User: Which surface of ribosomal protein S18 acetylase RimI, a bacterial enzyme, does this antibody Fv cover, and what holds it there? These are the sequences, with residues numbered sequentially along each chain.
Target sequence: MTEIKCSEDYSTIKDLFVEYSRIKGAEGCFVSFDKELEDLKGFYSGGAILVGYEDEIPFGCIAIKMVDDNICEAKRLYIKPEFRGNGYARIMLNSMIAQARELGYKEVCFTTRPDVMEVAYKLYRRMGFEETGYENGIASMRINL
Starting design, HC and LC: VH: EVQLVQSGAEVKKPGASVKVSCKASGYTFLYDNMYWVRQAPGQGLEWIGEIIIVNDVTNFNEKFKSRATLTVDTSTSTAYLELSSLRSEDTAVYYCAREDGGGYWGQGTLVTVSS VL: DIQMTQSPSSLSASVGDRVTITCKASQNIYRSIAWFQQKPGKAPKGLIYSASNLQSGVPSRFSGSGSGTDFTLTISSLQPEDFATYYCQQDFGAPSTFGQGTKVEIK

Co-folded model of the target and the binder:
Amino acid sequence: MTEIKCSEDYSTIKDLFVEYSRIKGAEGCFVSFDKELEDLKGFYSGGAILVGYEDEIPFGCIAIKMVDDNICEAKRLYIKPEFRGNGYARIMLNSMIAQARELGYKEVCFTTRPDVMEVAYKLYRRMGFEETGYENGIASMRINL
Amino acid sequence: EVQLVQSGAEVKKPGASVKVSCKASGYTFLYDNMYWVRQAPGQGLEWIGEIIIVNDVTNFNEKFKSRATLTVDTSTSTAYLELSSLRSEDTAVYYCAREDGGGYWGQGTLVTVSS
Amino acid sequence: DIQMTQSPSSLSASVGDRVTITCKASQNIYRSIAWFQQKPGKAPKGLIYSASNLQSGVPSRFSGSGSGTDFTLTISSLQPEDFATYYCQQDFGAPSTFGQGTKVEIK
Repeated sequence: MTEIKCSEDYSTIKDLFVEYSRIKGAEGCFVSFDKELEDLKGFYSGGAILVGYEDEIPFGCIAIKMVDDNICEAKRLYIKPEFRGNGYARIMLNSMIAQARELGYKEVCFTTRPDVMEVAYKLYRRMGFEETGYENGIASMRINL
Repeated sequence: EVQLVQSGAEVKKPGASVKVSCKASGYTFLYDNMYWVRQAPGQGLEWIGEIIIVNDVTNFNEKFKSRATLTVDTSTSTAYLELSSLRSEDTAVYYCAREDGGGYWGQGTLVTVSS
Repeated sequence: DIQMTQSPSSLSASVGDRVTITCKASQNIYRSIAWFQQKPGKAPKGLIYSASNLQSGVPSRFSGSGSGTDFTLTISSLQPEDFATYYCQQDFGAPSTFGQGTKVEIK
């Protein structure tokens, strides 16, 4: 059974975030990561961290960070390798959108690297995210809620 | 168990509209997206469009974009396809399906368009 | 739009034969392909997703392989109940597209 939960299980969350940080090509996504891990509750205050479970086994995560009262940023979308290709990234994105709306935000934004993350970039565009900028290989993406 | 149950067969005249329903059960409706496919008699499968349910975002095959509307009612976990300005070549079986690799399909709805 | 070219259009084979059906995408779709079985008067049934992953309840004689543009569905030992039409579908980009189908007839 697939379940997506707002989690405060920081042990599981740290494990998933650390796994993500070790993927080749993801190194540039982790500026100030030590500060983030130091206080996950405070860093994501006003947002949420979602963990996905299949039969109570964690398969991935996504986080929502407050930018201001109307805008949040999606961060840390990660699916464990053994769970990839099964549509879990789409489920996590849909759950993140639902949670961001429940929290009262009007916009979700994030950044991605289209030339490294071509499959994911295509998924974002198909889900209705719009590219608002591109600089140094990084695309800025947003969607209205 | 996941199920997609569609509305019954329809007979329409050219120029009319049809609205086919697809009621989902056995999963969290917002987790996945819904797409629609049709199959004319003796023909292959033709993708019509999809709806990203959580944010009501739609993508269409250009062939149908001006005539097709996809909606959902989250309170009843039901998706809808409406196709307007019907022609005889729109005669087909219409299916709803989940995007999770296409493992779950509705039983199909025959729409017949004839004078 | 991404075109899926499926071959052959039809084939006849005997029970126990190994059957191979191919699909070629007009551009890189990575592993974003699914395979379906359809019997007359029935909805399509999912067999393979993400190029090689078997759907729940599908017999292990079915397998999928490939990545990029060239993909294959294999039935290792054809059974009488495998008489059907088979379709591939890319779901990498919208609009999603299907191959034209392969009709498998038991000889």

Reply: It covers a surface built from two helical stretches, around Asn94 to Arg101 and Glu118 to Met127, with the 84–87 loop and strand residues such as Ile4 alongside. This patch mixes positive charge (Arg90, Arg101, Lys122, Arg126) with nonpolar side chains (Ile4, Ile91, Ile97, Met127). In the starting model, HC Glu50, HC Glu99 and LC Asp91 form salt bridges with the target's Arg126, while HC Val54 and HC Asn55 sit against its Ile97. All of this, structures and outcomes alike, is computed rather than measured, and experiments could show different binding effects.

User: Start with LC, in CDR-L3. What does A94D do?

Reply: A94D is a poorer predicted binder, so the starting design remains the running best. LC Ala94 rests against the target's Arg126, but the modelled Asp94 has no steady contact with the target, and HC Asn55 loses its packing on Ile97. An acid near an arginine looks attractive on paper. Perhaps it adds little here because Arg126 already has several acidic partners.

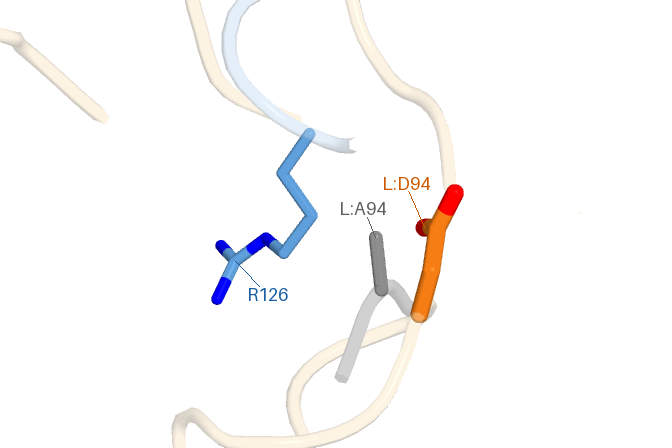
Close-up of LC A94D beside the target's Arg126, with the old side chain in gray, the new one in orange and the target in blue. These views use one predicted model apiece and draw its polar contacts as dashes; a bond that most other predictions lack is treated as absent in the text.

User: Now two mutations together: N33T in HC CDR-H1 and F92D in LC CDR-L3. How does that candidate do?

Reply: The calculation favors the pair, and it becomes the running best. HC Asn33 gives up a hydrogen bond to the target's Asn94, and Thr33 makes only slight contact there. LC Phe92 had packed on Val119 and Lys122; Asp92 instead forms a salt bridge with Lys122, a natural match of opposite charges. Elsewhere, HC Tyr35 gains a hydrogen bond to Arg126 while HC Glu99 loses its salt bridge to the same residue. Because the mutations came together, neither can be given the credit.

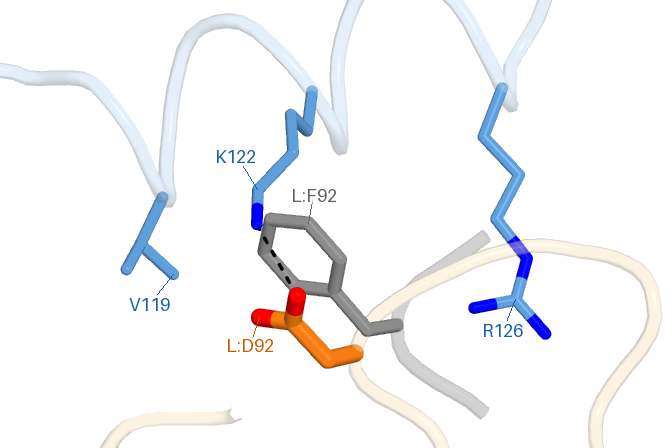
Close-up of LC F92D, with the target's Val119, Lys122 and Arg126 drawn.

User: From that running best, what about D32Y in HC CDR-H1?

Reply: The modelled interface improves, and D32Y is carried forward. In the starting design HC Asp32 paired with the target's Arg90, but in the running best it was only grazing Asn94. Tyr32 now packs on Ile91. A likely reason is that a large aromatic ring covers an isoleucine better than a small charged group does. HC Asn55 also regains its packing on Ile97, and two LC hydrogen bonds to the 85–86 loop return, though HC Asp100 loses its contacts with Gly87 and Ile91.

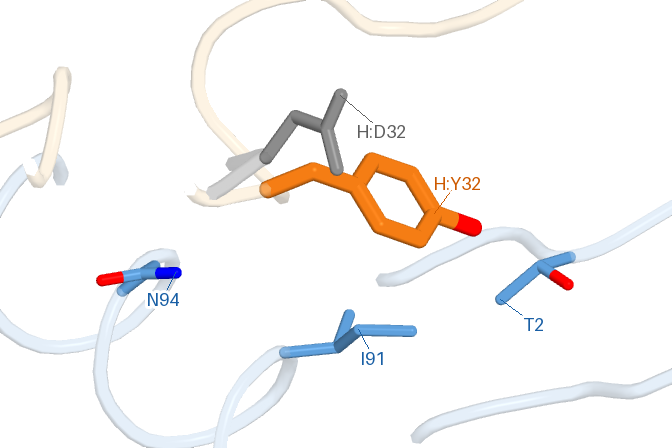
Close-up of HC D32Y, with the target's Thr2, Ile91 and Asn94 drawn.

User: Still in CDR-H1, what happens with Y35F in HC?

Reply: There is essentially no change in predicted binding, so the running best stays. HC Tyr35 makes a hydrogen bond to the target's Arg126; Phe35, lacking the hydroxyl, makes only marginal contact. The bond may matter little because acidic residues also hold Arg126.

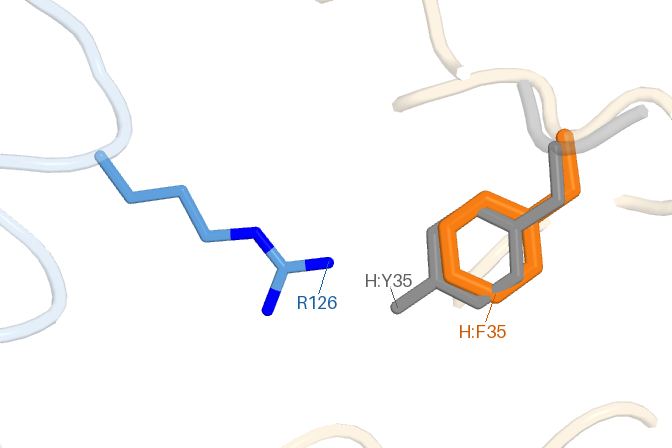
Close-up of HC Y35F beside the target's Arg126.

User: Move to HC CDR-H2. What does N55R do?

Reply: N55R is strongly disfavored by the calculation, and it is not kept. HC Asn55 does three jobs in the running best: it packs on the target's Ile97, hydrogen-bonds to Arg101 and hydrogen-bonds to the backbone of Asn144. With Arg55 the model gives no reliable placement, so its new contacts can't be read. The much larger side chain may simply not fit where asparagine does.

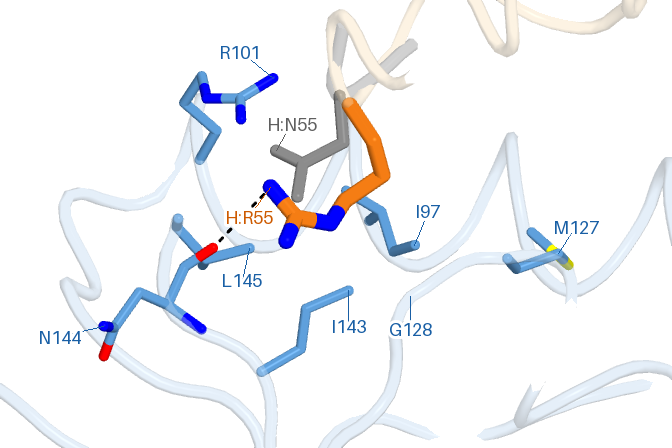
Close-up of HC N55R, with target residues including Ile97, Arg101 and Asn144 drawn.

User: Back at HC position 32, now a tyrosine, how does Y32M compare?

Reply: Y32M is expected to hurt binding, and the running best is unchanged. Met32 still packs on the target's Ile91, just as Tyr32 does, so that contact alone doesn't explain the drop. What disappears is nearby: HC Tyr31 no longer packs on Ile91, and LC Tyr49 loses its hydrogen bond to Asn86. The flexible methionine may be a weaker stand-in for the aromatic ring.

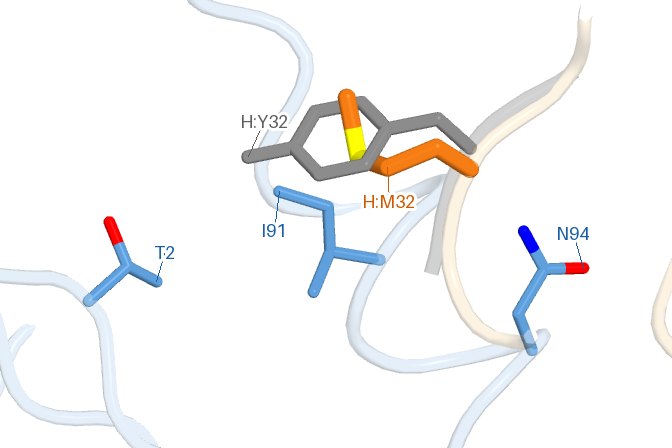
Close-up of HC Y32M, with the target's Thr2, Ile91 and Asn94 drawn.

User: What if Y31F in HC CDR-H1 is combined with S96E in LC CDR-L3?

Reply: Together they make a poorer predicted binder, so neither is carried forward. HC Phe31 keeps its packing on the target's Ile4 and Ile91, and its backbone hydrogen bond to Asn94, but loses the side-chain hydrogen bond to the backbone of Ile4. LC Glu96 gains a salt bridge with Arg126, which Ser96 barely reached. Meanwhile HC Tyr35 lets go of Arg126, and HC Glu99 loses its salt bridge with Arg90. The new charge pair may only replace existing contacts to the arginines, and the blame can't be divided between the two mutations.

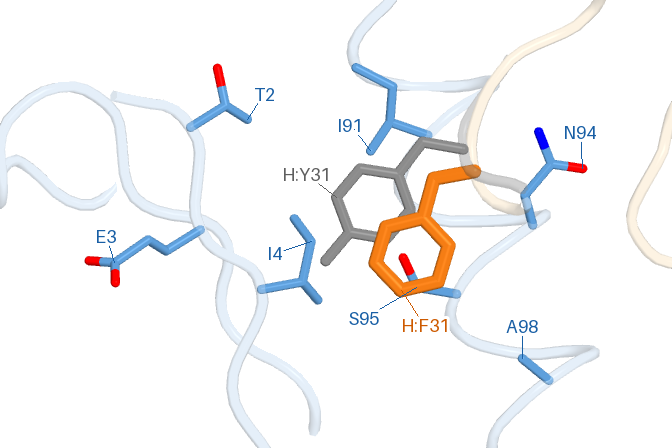
Close-up of HC Y31F, with target residues including Ile4, Ile91, Asn94 and Ser95 drawn.

User: Return to HC position 55. What does N55Y do?

Reply: Predicted binding falls sharply, and the running best keeps Asn55. Once more the model offers no dependable pose, so only the contacts at risk can be named: those to the target's Ile97, Arg101 and the backbone of Asn144. Tyrosine is uncharged, so charge can't be the common problem with arginine at this position. Bulk is the simpler inference.

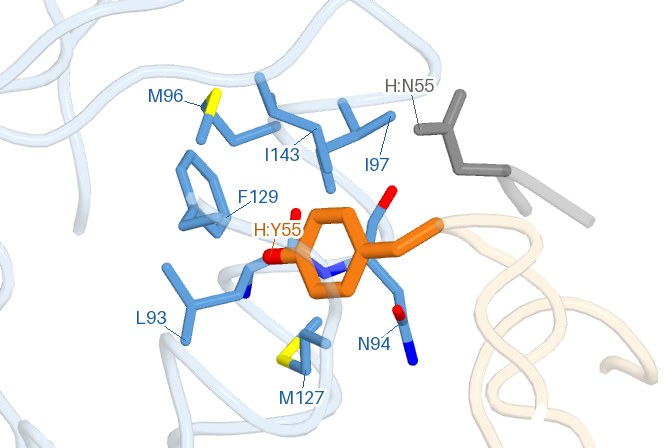
Close-up of HC N55Y laid onto the earlier design's pose, with target residues including Asn94, Ile97 and Met127 drawn.

User: And LC position 94 again, this time as A94G?

Reply: The calculation disfavors A94G, so alanine stays. LC Ala94 packs on the target's Arg126, and Gly94 has no side chain with which to do so. As with A94D, the steady contact disappears, which suggests that the small methyl group is useful here.

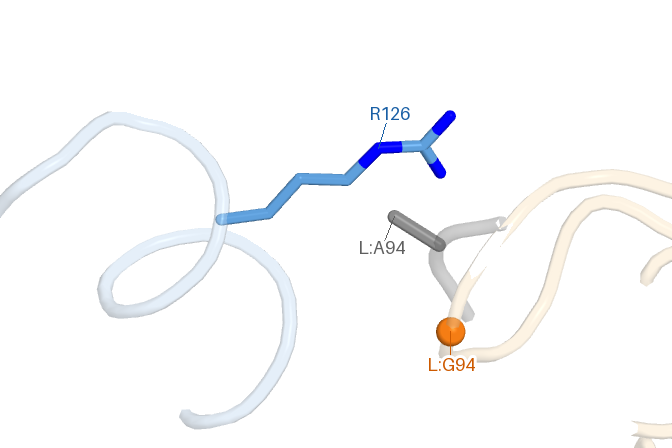
Close-up of LC A94G beside the target's Arg126.

User: Consider two LC mutations together, Y30N in CDR-L1 and D92Y in CDR-L3.

Reply: The modelled interface deteriorates, and the running best stands. LC Tyr30 hydrogen-bonds to the target's Glu118 and packs on Glu118 and Val119, whereas the smaller Asn30 hardly reaches Val119. At position 92, the salt bridge from Asp92 to Lys122 gives way to packing by Tyr92 on the same lysine. Lost reach at position 30 is a plausible cause, but the pair doesn't isolate it.

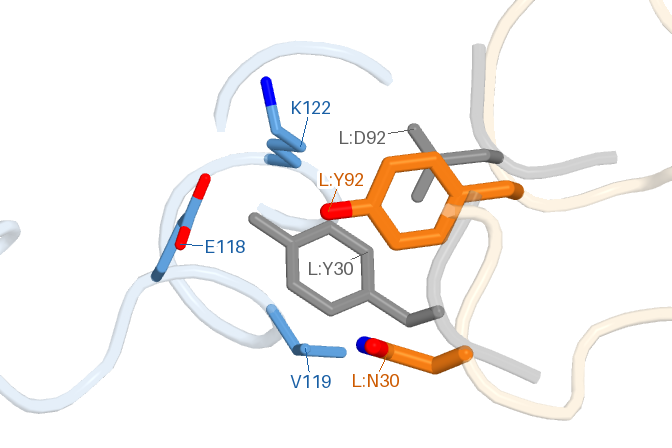
Close-up of LC Y30N and D92Y, with the target's Glu118, Val119 and Lys122 drawn.

User: At the edge of HC CDR-H1, what does L30K do?

Reply: L30K is a poorer predicted binder and is dropped. HC Leu30 only brushes the target's Asn94 and Ala98, while Lys30 packs on Ala98, so contact actually increases. The penalty may come from placing a positive charge against a nonpolar alanine, with no acidic partner in the model.

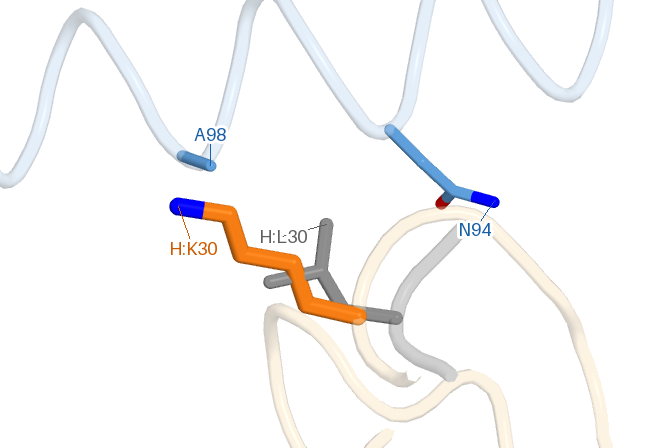
Close-up of HC L30K, with the target's Asn94 and Ala98 drawn.

User: What about Y31V in HC, on its own?

Reply: Y31V comes out level with the running best, which is kept. HC Tyr31 packs on the target's Ile4 and Ile91 and hydrogen-bonds to the backbone of Ile4. Val31 loses those contacts but packs on Asn94 and Ser95, and the backbone hydrogen bond to Asn94 survives. That retained bond, which doesn't depend on the side chain, may help explain the tolerance.

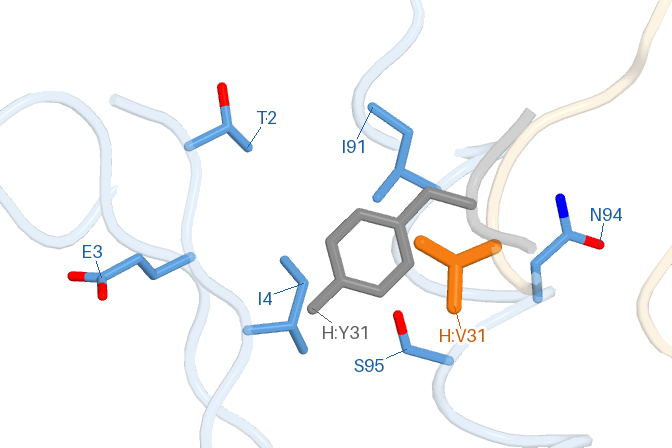
Close-up of HC Y31V, with target residues including Ile4, Ile91, Asn94 and Ser95 drawn.

User: LC position 92 began as phenylalanine. What does D92F do in the current background?

Reply: Predicted binding hardly moves, and Asp92 remains. The salt bridge to the target's Lys122 is exchanged for packing on Val119 and Lys122. The site seems able to use either charge or a nonpolar aromatic ring. So the salt bridge is not clearly what made the earlier N33T and F92D pair better.

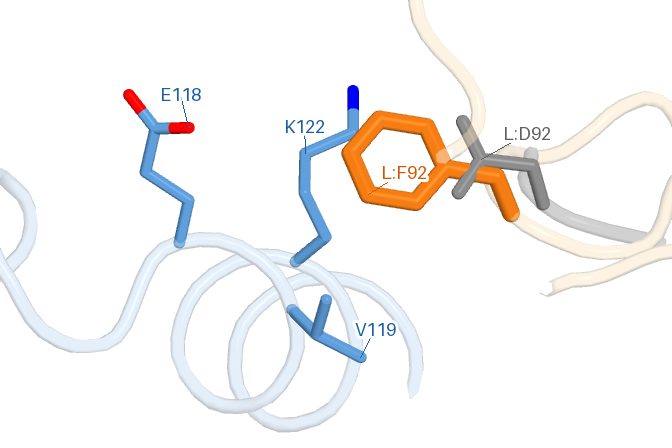
Close-up of LC D92F, with the target's Glu118, Val119 and Lys122 drawn.

User: Now Y32W in CDR-H1 and I52L in CDR-H2, both in HC.

Reply: This candidate is expected to bind far worse, and the running best is retained. HC Trp32 packs on the target's Thr2 as well as Ile91, and Leu52 keeps the packing on Met127 that Ile52 had. The losses lie around them: HC Tyr31 leaves Ile91, HC Tyr35 loses its hydrogen bond to Arg126, and HC Asn55 stops packing on Ile97. The larger tryptophan may disturb its neighbors, but the two mutations were not separated.

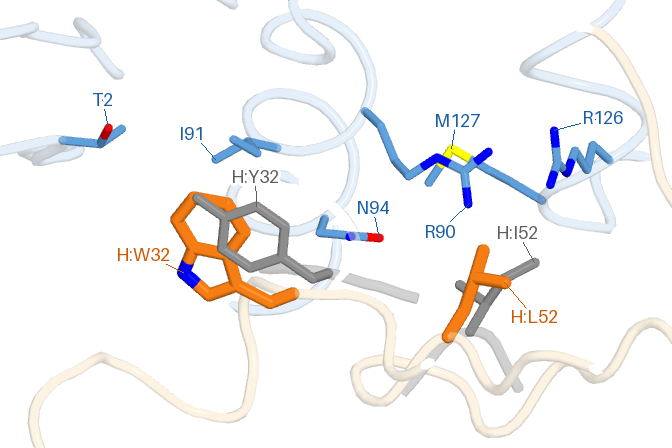
Close-up of HC Y32W and I52L, with target residues including Thr2, Ile91, Arg126 and Met127 drawn.

User: What of R31K and I33L, both in LC CDR-L1?

Reply: The pair leaves predicted binding about where it was, so the running best doesn't change. Neither original residue has steady contact with the target, and neither replacement gains any. Both swaps also preserve the general character of the side chain, one positive and the other nonpolar.

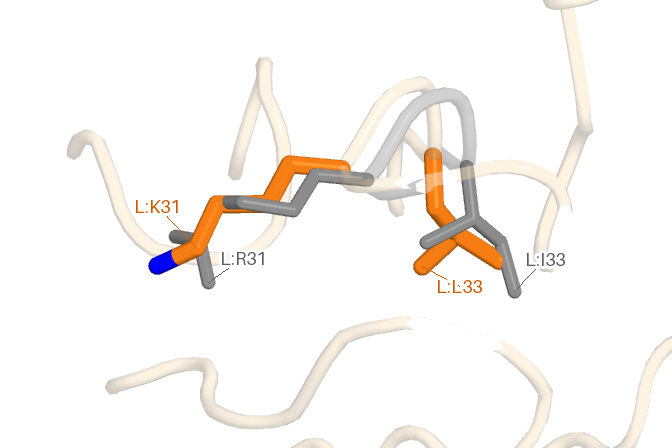
Close-up of LC R31K and I33L, with no target residue close enough to be drawn.

User: In HC CDR-H3, what does G101L do?

Reply: G101L is a better predicted binder and becomes the running best. HC Gly101 had no steady contact with the target. Leu101 packs on Thr2, Asn86, Tyr88 and Ile91, and its backbone hydrogen-bonds with that of Asn86. Next to it, HC Asp100 gains a salt bridge with Arg90, while HC Glu99 loses its own. The likeliest reason is that a nonpolar side chain now covers surface that glycine left empty.

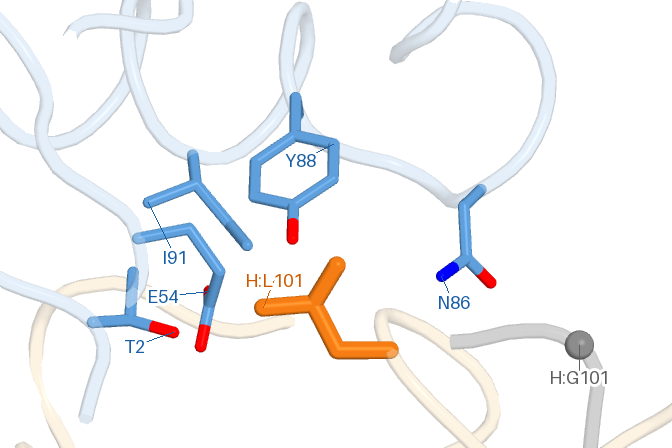
Close-up of HC G101L, with the old binder laid onto the new pose and the target's Thr2, Glu54, Asn86, Tyr88 and Ile91 drawn.

User: Which candidate is the overall best, and what does it carry?

Reply: It is the one just described, combining N33T, D32Y and G101L in HC with F92D in LC. Its predicted binding is far better than the starting design's, and its modelled interface is confident.
Final design, HC and LC: VH: EVQLVQSGAEVKKPGASVKVSCKASGYTFLYYTMYWVRQAPGQGLEWIGEIIIVNDVTNFNEKFKSRATLTVDTSTSTAYLELSSLRSEDTAVYYCAREDLGGYWGQGTLVTVSS VL: DIQMTQSPSSLSASVGDRVTITCKASQNIYRSIAWFQQKPGKAPKGLIYSASNLQSGVPSRFSGSGSGTDFTLTISSLQPEDFATYYCQQDDGAPSTFGQGTKVEIK

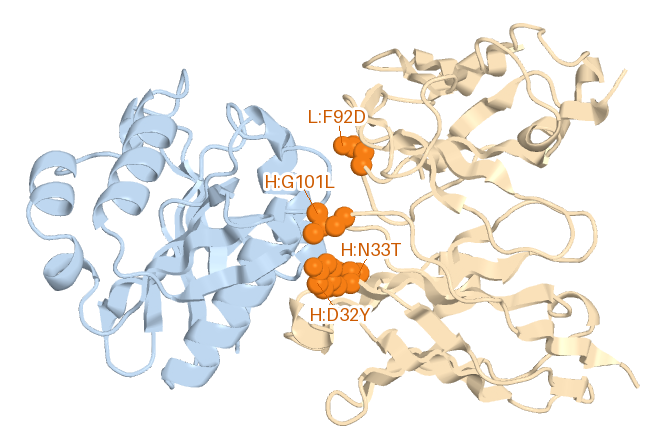
The whole final complex, with the target in pale blue, the binder in pale orange and the side chains that differ from the start as orange spheres.

User: So what does this target want from a binder?

Reply: The predictions favor nonpolar and aromatic cover over Ile91 and its surroundings. Tyrosine at HC 32 does better than aspartate or methionine, and tryptophan fared badly, though only alongside I52L. Leucine at HC 101 is favored over glycine.

HC 55 calls for a compact, polar asparagine that reaches Ile97, Arg101 and the backbone of Asn144; arginine and tyrosine are both strongly disfavored. LC 94 suits a small alanine against Arg126, with neither glycine nor aspartate matching it.

The positive residues favor acidic partners: in the final model HC Glu50 and LC Asp91 hold Arg126, and HC Asp100 and LC Asp91 hold Arg90. Those acids were never varied, so their importance is inferred from contacts. Adding more acid near Arg126 didn't help in either candidate that tried it, although one also carried Y31F.

Other positions are more forgiving. HC 31 accepts valine, HC 35 accepts phenylalanine, and LC 92 accepts aspartate or phenylalanine. Tyrosine at LC 30 looks worth keeping, but its loss was tested only together with D92Y. The benefit of threonine at HC 33 is likewise unproven on its own.

What the predictions advise against is bulk at HC 55, a lysine at HC 30 beside Ala98, and judging a mutation by one new contact while ignoring what its neighbors lose.